How can a small helical protein hold a surface where greasy, aromatic and charged side chains sit almost on top of one another? That is the problem posed by one face of shikimate kinase from Candidatus Woesearchaeota archaeon, an enzyme that phosphorylates shikimate on the route to aromatic amino acids. Oily contacts need close packing, while charges want a partner of opposite sign. Everything said here about structures and binding is a computed prediction: plausible, but not tested by experiment.

The target's sequence: MNIALIGYRGTGKTSVGKLLAKKLNRKLLSTDKMIIKKAGMPINKIVKKCGWNRFRHLESEAIKNISGKDNCIIDSGGGVILKNKNISALKKNCIIVLLKANPKVIASRIKSSKQRPPLTNKSFIEEVRAVLKQRKEKYNNAADFIISTNNLSIGKVCNKIISKLKDKM

The starting binder's sequence, which is the first current lead: SDFDKLSPENKKLFKKVMKLVKKYAKLGGEVTPDFMKQLGKLPSDPAGFRDYVFEHIVEFGPEMTPEQRQVMHEIFMTIVKMPENQ

Predicted structure:
């Protein structure tokens, strides 16, 4: 049985995944890293050269490859829930954990990871809010359980996940 | 065509998006063939194009001028008004 983390960028998914893998002594698989390795180039180059449809195809192939794995932590790309076939594949052998955060937290974390001043904070927060509203039903329907990362340390989030896993097992 | 099947309100929104894309291009914004392909799907798949534009903002927004970024924000917020099932 694998543990798949889903959620949008800036929810803390990658940091939680790393610590969770360490705490549970499990291998961490990142769908984005699998795409980069297979394509031989960074995601921004894939998108510029081949388009977003190609990136989404590679994302689905990465999810399909995970179906042959066991005992892993999976850091799923933010767009994985956009295709029902990806969720169906994950549900076969994963406990799916949704990490969520409010739009202000997500917007702040995305900007920090890019290391550039935003052109407008208010406008980006509005954009994040709209995307989260659009994706809310898909995320909620995919998840076995949901953890908010607002105002919680990575360690506390991991401990909540581990506790929920024991209750489910 | 998929445009002709749109409601009067959604035709207005689609035309507004087209005008804003032209404005973005006039400001030196890059309008790739892939962007135009995804834009052509807007009448039949507003949610899909909305996702496309947001991912584009996140990935390439830091490279835009303030004027280009503002136009892209207006494009996105215009698409948000379109129903997902139109």
């Amino acid at each position: 049985m694998n543990i798949a983390l889903i959620g949008y960028r800036g929810t803390g998914k990658t940091s939680v995944g790393k610590l969770l893998a360490k705490k549970l002594n499990r291998k961490l698989l990142s769908t984005d890293k699998m795409i980069i390795k297979k394509a031989g180039m960074p995601i921004n180059k894939i998108v510029k050269k081949c388009g977003w449809n190609r990136f989404r195809h590679l994302e689905s192939e990465a999810i399909k490859n995970i179906s042959g794995k066991d005992n892993c932590i999976i850091d799923s790309g933010g767009g994985v829930i956009l295709k029902n076939k990806n969720i169906s594949a994950l549900k076969k052998n994963c406990i799916i954990v949704l990490l969520k955060a409010n739009p202000k937290v997500i917007a702040s974390r995305i900007k920090s990871s890019k290391q550039r001043p935003p052109l407008t904070n208010k406008s980006f927060i509005e954009e994040v809010r709209a995307v989260l509203k659009q994706r809310k039903e898909k995320y909620n329907n995919a998840a076995d359980f949901i953890i908010s990362t607002n105002n919680l340390s990575i360690g506390k989030v991991c401990n909540k996940i581990i506790s929920k896993l024991k209750d489910k097992m | 065509s998929d445009f002709d099947k749109l409601s009067p309100e959604n035709k207005k929104l689609f035309k507004k998006v087209m005008k804003l894309v032209k404005k973005y291009a006039k400001l030196g914004g890059e309008v790739t063939p892939d962007f135009m392909k995804q834009l052509g799907k807007l009448p039949s798949d507003p949610a899909g194009f909305r996702d496309y534009v947001f991912e584009h903002i996140v990935e390439f927004g830091p490279e835009m001028t303030p004027e280009q970024r503002q136009v892209m924000h207006e494009i996105f917020m215009t698409i948000v008004k379109m129903p997902e099932n139109q």

On the target, arginines R9, R56, R116 and R135 and lysine K48 bring positive charge, E126 and E127 bring negative charge, and W52, F124, L119 and V131 offer greasy surface. The binder meets them with helices 2, 3 and 4. Each trial below makes its changes on the current lead; try to answer before reading on.

Does R50Q/R69M, one change on helix 3 and one on helix 4, reduce the binder's affinity for the target? Yes, affinity is predicted to decrease. In the current lead, R50 hydrogen-bonds to the target's Q134, and R69 pairs with E127 while packing against L119. Q50 makes only slight contact around Q134, and M69 packs on P117 and L119 but has no charge to offer E127. Losing that charge pair may hurt, though the two changes are not separated. The lead stays.

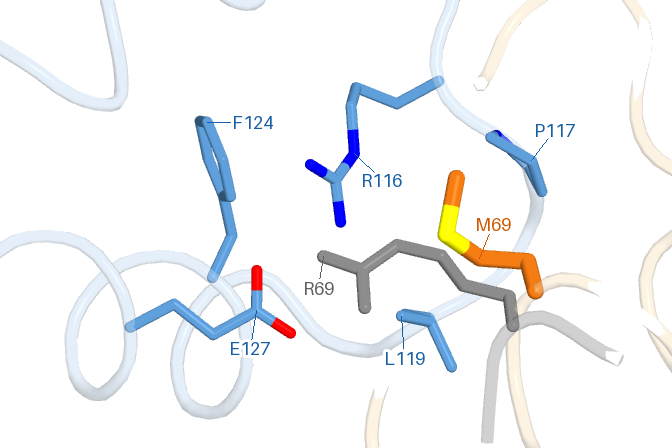
The binder's R69M change, with the old side chain in gray, the new one in orange and target residues R116, P117, L119, F124 and E127 in blue. In every panel, a dashed line is a polar contact in that particular model; only those that persist from model to model count as bonds in the text.

Predict the direction in which E55Q/E84Y, on helix 3 and in the tail loop, shifts affinity for the target. Neither direction; affinity is likely about unchanged. E55 forms salt bridges with the target's R9 and R135, hydrogen-bonds to Y8 and packs on W52. Q55 keeps W52 and gains a hydrogen bond to R56, which perhaps makes up for the lost charge pairs. Position 84 has little contact before and none that lasts after. The lead stays.

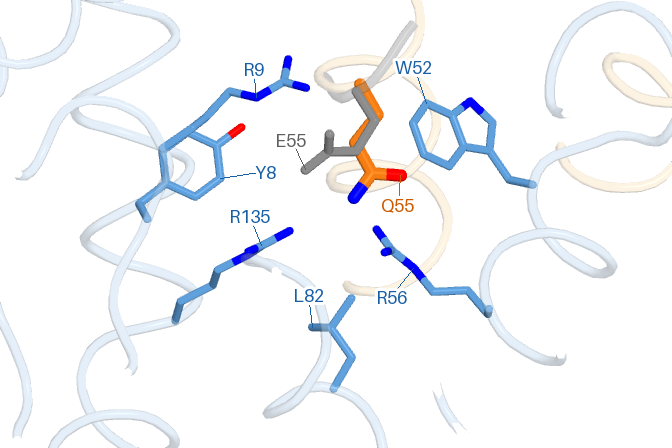
The binder's E55Q change, beside target residues Y8, R9, W52, R56, L82 and R135.

How does Q38K/F60M, on helices 2 and 3, alter the way the binder recognises the target? Recognition is about the same, by prediction. Q38's hydrogen bond to the target's N53 disappears, as K38 finds no lasting partner. M60 still covers V47 and K48, as F60 does, and adds N44. Methionine is also large and greasy, which may be why it substitutes well here. The lead stays.

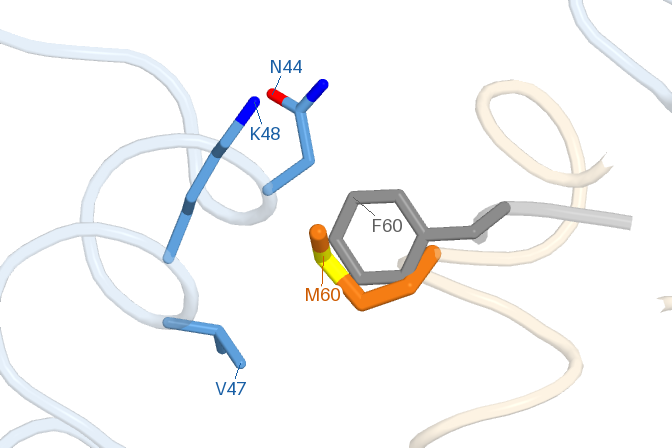
The binder's F60M change, with target residues N44, V47 and K48.

Would the D51Q/Y52I variant, changed at two neighbours on helix 3, be a stronger or a weaker candidate for binding the target? Neither; it is modelled as roughly equivalent. D51 has a salt bridge with the target's R135, a hydrogen bond to Q134 and packing on L82. Q51 keeps L82 and holds R135 by a hydrogen bond instead. I52 still packs on W52, as Y52 does, so a greasy side chain seems sufficient without the aromatic ring. The lead stays.

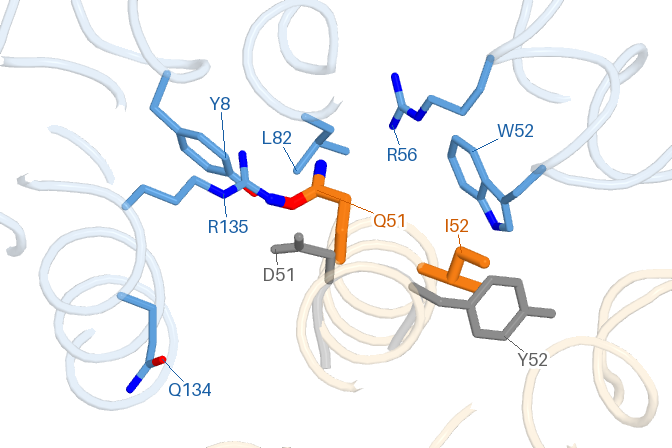
The binder's D51Q and Y52I changes, near target residues Y8, W52, R56, L82, Q134 and R135.

Would you kindly tell me whether the D34T/E84L variant, changed on helix 2 and in the tail loop, is a gain or a loss for binding, in your view? Seemingly a loss, and a large one in the predictions. D34 packs on the target's G51 and its side chain hydrogen-bonds to the backbone of W52. T34 turns to K48 and K49 instead, and elsewhere E55 loses its salt bridge with R135. Since residue 84 hardly touches the target, suspicion falls on the shorter, uncharged T34, but the pair is not split. The lead stays.

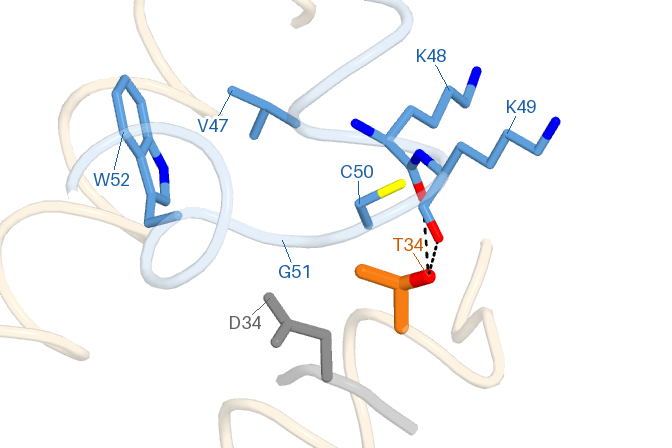
The binder's D34T change, with target residues V47, K48, K49, C50, G51 and W52.

Does K37E/E55D, on helices 2 and 3, reduce the binder's affinity for the target? No, affinity is predicted to increase. The old E55 pairs with the target's R9 and R135 and hydrogen-bonds to Y8. The shorter D55 gives up R9 and Y8, keeps R135 and W52, and adds a salt bridge with R56. Keeping an acid among these arginines may help. Residue 37 only grazes N53 either way, so its share is unclear. Both changes are carried forward, making this the new current lead.

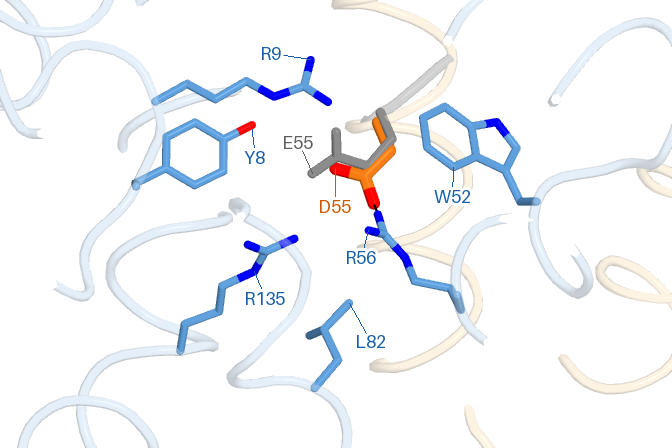
The binder's E55D change, among target residues Y8, R9, W52, R56, L82 and R135.

Predict the direction in which V58T/E84R, on helix 3 and in the tail loop, shifts affinity for the target. Neither direction; affinity is likely about unchanged. V58 packs on the target's R9 and F124, while T58 keeps only R9. The two side chains are similar in size, which may soften the swap. R84 gains no steady contact. D34 and Q38 also lose their contacts on the target's 51–53 stretch, so the contacts alone don't explain the even result. The lead stays.

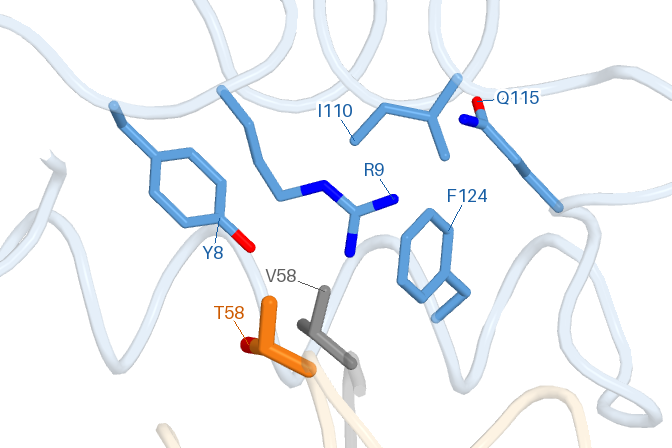
The binder's V58T change, near target residues Y8, R9, I110, Q115 and F124.

How does R69W/H73Y, two changes on helix 4, alter the way the binder recognises the target? Recognition worsens greatly, by prediction. In the lead, R69 packs on the target's L119 and pairs with E127, while H73 packs on L119, S123 and E127 and hydrogen-bonds to E127. The variant's placement is too uncertain to read new contacts from. One likely factor is that tryptophan, being uncharged, cannot replace arginine's pairing with E127. The lead stays.

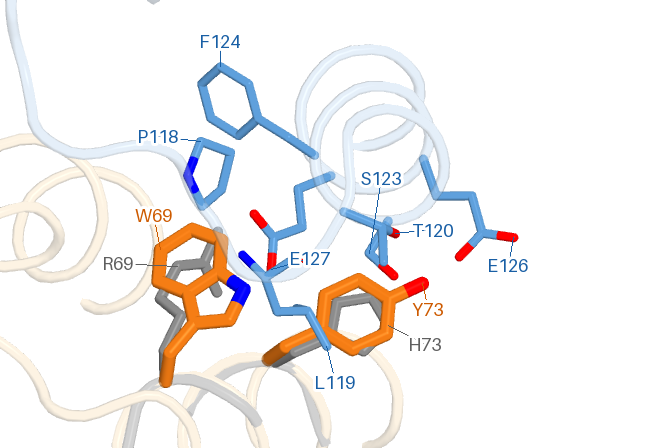
The binder's R69W and H73Y changes, laid onto the earlier design's pose, with target residues P118, L119, T120, S123, F124, E126 and E127.

Would the Y52A/E63R variant, with both changes on helix 3, be a stronger or a weaker candidate for binding the target? Neither; it is expected to be about equivalent. Y52 packs on the target's W52, and A52 is too small to keep that up. E63 pairs with K48, whereas R63 ends up near R116, positive beside positive. Yet the whole binder shifts, and D34 now forms a salt bridge with K48, which may offset the losses. The lead stays.

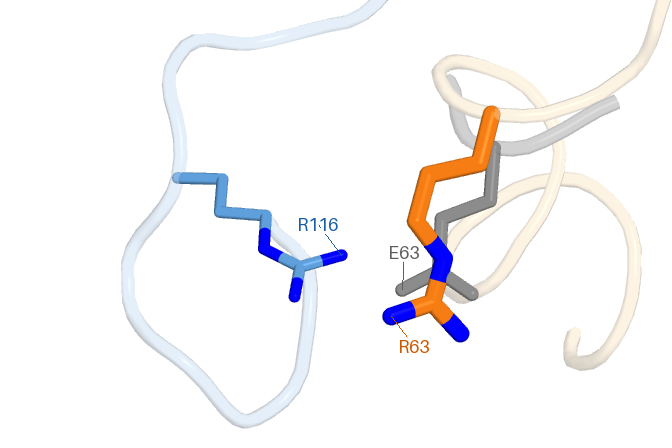
The binder's E63R change, with the old binder laid onto the new pose, near target residue R116.

Would you kindly tell me whether the P62E/M77N variant, changed on helices 3 and 4, is a gain or a loss for binding, in your view? Seemingly a loss, and a large one as modelled. P62 packs on the target's Q115 and R116, and its backbone hydrogen-bonds to R116; M77 packs on E126. No trustworthy placement emerges for the variant, so its contacts can't be compared. An acid near R116 might look attractive on charge alone, and the contacts don't explain why the pair fares so badly. The lead stays.

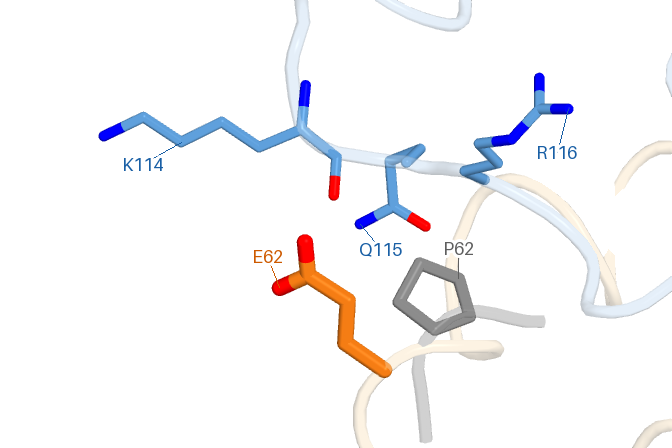
The binder's P62E change, with target residues K114, Q115 and R116.

Does D34E/F54H, on helices 2 and 3, reduce the binder's affinity for the target? No, affinity is predicted to increase. E34 keeps D34's packing on the target's G51 and its hydrogen bond to the backbone of W52, and adds packing on W52 itself. F54 packs on Y8, F124, E127, V128 and V131; H54 keeps only Y8 and V131 but hydrogen-bonds to Y8. A longer acid and a polar ring may suit these spots, though neither change is tested alone. Both are carried forward in the new current lead.

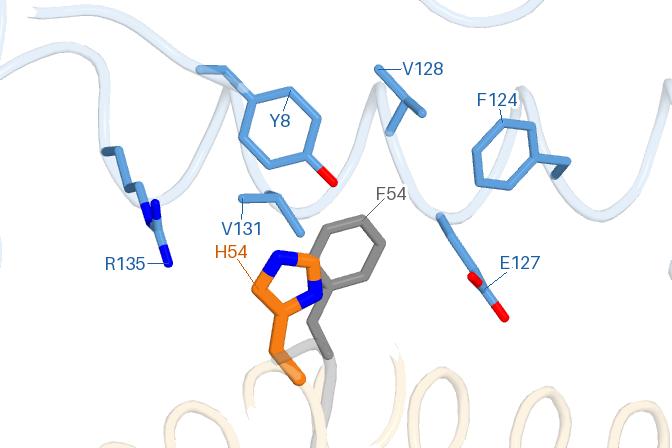
The binder's F54H change, with target residues Y8, F124, E127, V128, V131 and R135.

Predict the direction in which Q38D/H56F, on helices 2 and 3, shifts affinity for the target. Downward; affinity likely drops. Q38 lightly touches the target's N53, and D38 loses even that. H56 and F56 alike only brush W52. Elsewhere, F60 stops packing on N44. These are small differences, and they don't really explain the drop. The lead stays.

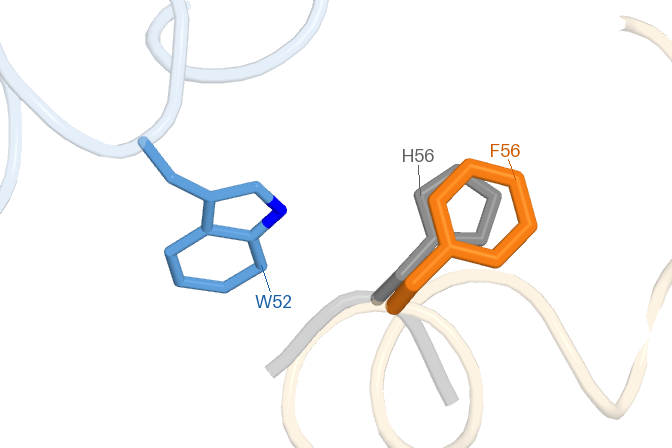
The binder's H56F change, beside target residue W52.

How does E59N/M77V, on helices 3 and 4, alter the way the binder recognises the target? Recognition worsens, by prediction. E59 packs on the target's N44 and W52 and hydrogen-bonds to N44's backbone; N59 keeps the packing and still hydrogen-bonds to N44. M77 packs on E126 and E127, but V77 reaches only E126. Valine's smaller size may matter, though the two changes come together. The lead stays.

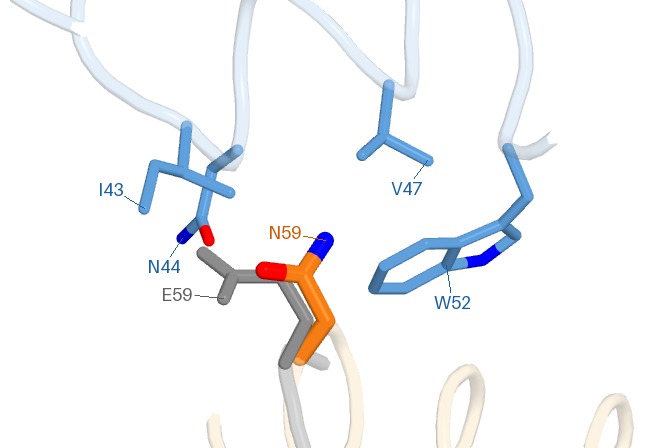
The binder's E59N change, with target residues I43, N44, V47 and W52.

Would the Q38Y/V80L variant, changed on helices 2 and 4, be a stronger or a weaker candidate for binding the target? Neither; it is modelled as about equivalent. Y38 packs on the target's N53 and hydrogen-bonds to it, where Q38 only grazes it. L80 packs on A130 just as V80 does, one greasy side chain for another. Meanwhile R69 and H73 lose their packing on L119, so gains and losses may cancel. The lead stays.

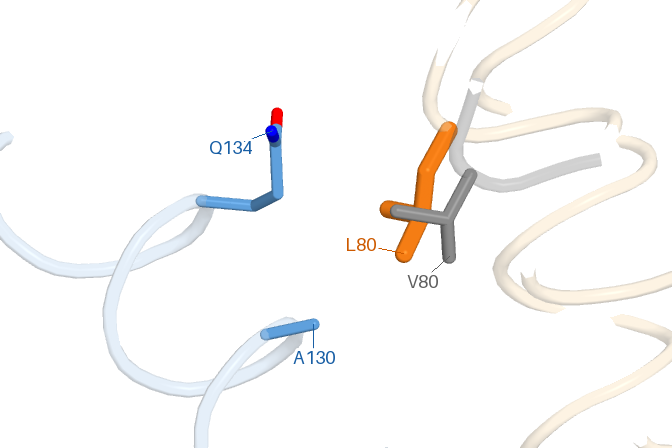
The binder's V80L change, near target residues A130 and Q134.

Would you kindly tell me whether the F60E/V80H variant, changed on helices 3 and 4, is a gain or a loss for binding, in your view? Seemingly neither; the prediction is roughly a wash. F60 packs on the target's N44, V47 and K48, and E60 holds none of them steadily. H80 keeps A130 and adds packing and a hydrogen bond at Q134, which perhaps compensates. The lead stays.

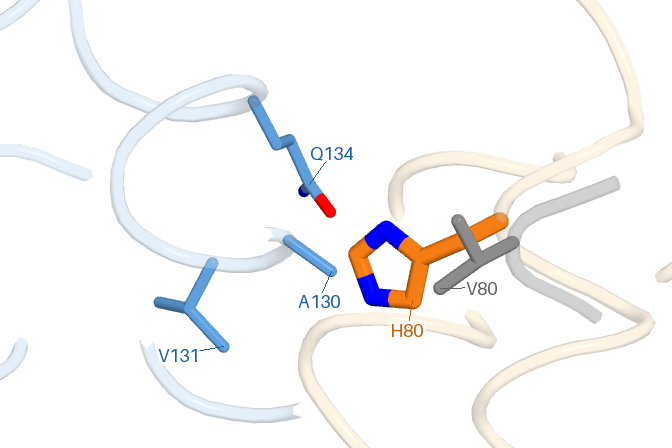
The binder's V80H change, with target residues A130, V131 and Q134.

The overall best is therefore the lead carrying D34E/K37E/F54H/E55D, predicted to bind far better than the starting design: SDFDKLSPENKKLFKKVMKLVKKYAKLGGEVTPEFMEQLGKLPSDPAGFRDYVHDHIVEFGPEMTPEQRQVMHEIFMTIVKMPENQ

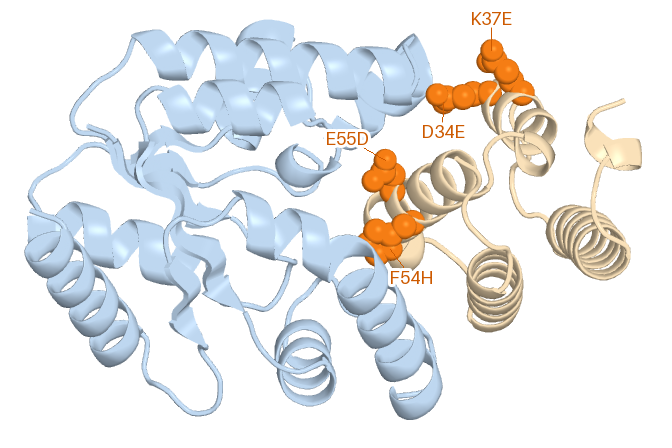
The whole final complex, with the target in pale blue, the binder in pale orange and the side chains that differ from the start as orange spheres.

What, then, does this target want from a binder? The predictions favor an acid at binder position 34, where E34 meets the target's G51 and W52; the one uncharged replacement, T34, comes with a large predicted loss. They also favor a short acid at 55, facing W52 and R56, although glutamine holds even there. H54 appears in the best design, but its benefit is not separated from that of E34.

On helix 4, R69 and H73 answer the target's E127 and L119. Both trials that remove R69's positive charge fare worse, each alongside another change, so keeping it is the cautious choice. P62 and M77 also deserve care: changing them together is predicted to be very costly, and M77V belongs to another losing pair.

Positions 52, 58, 60 and 80 look more forgiving, since every change tried there leaves the prediction about level. Position 38 accepts K or Y, but D38 appears in a losing pair. What the predictions advise against is trading away a charge that has a partner, or judging a change by its contact losses alone.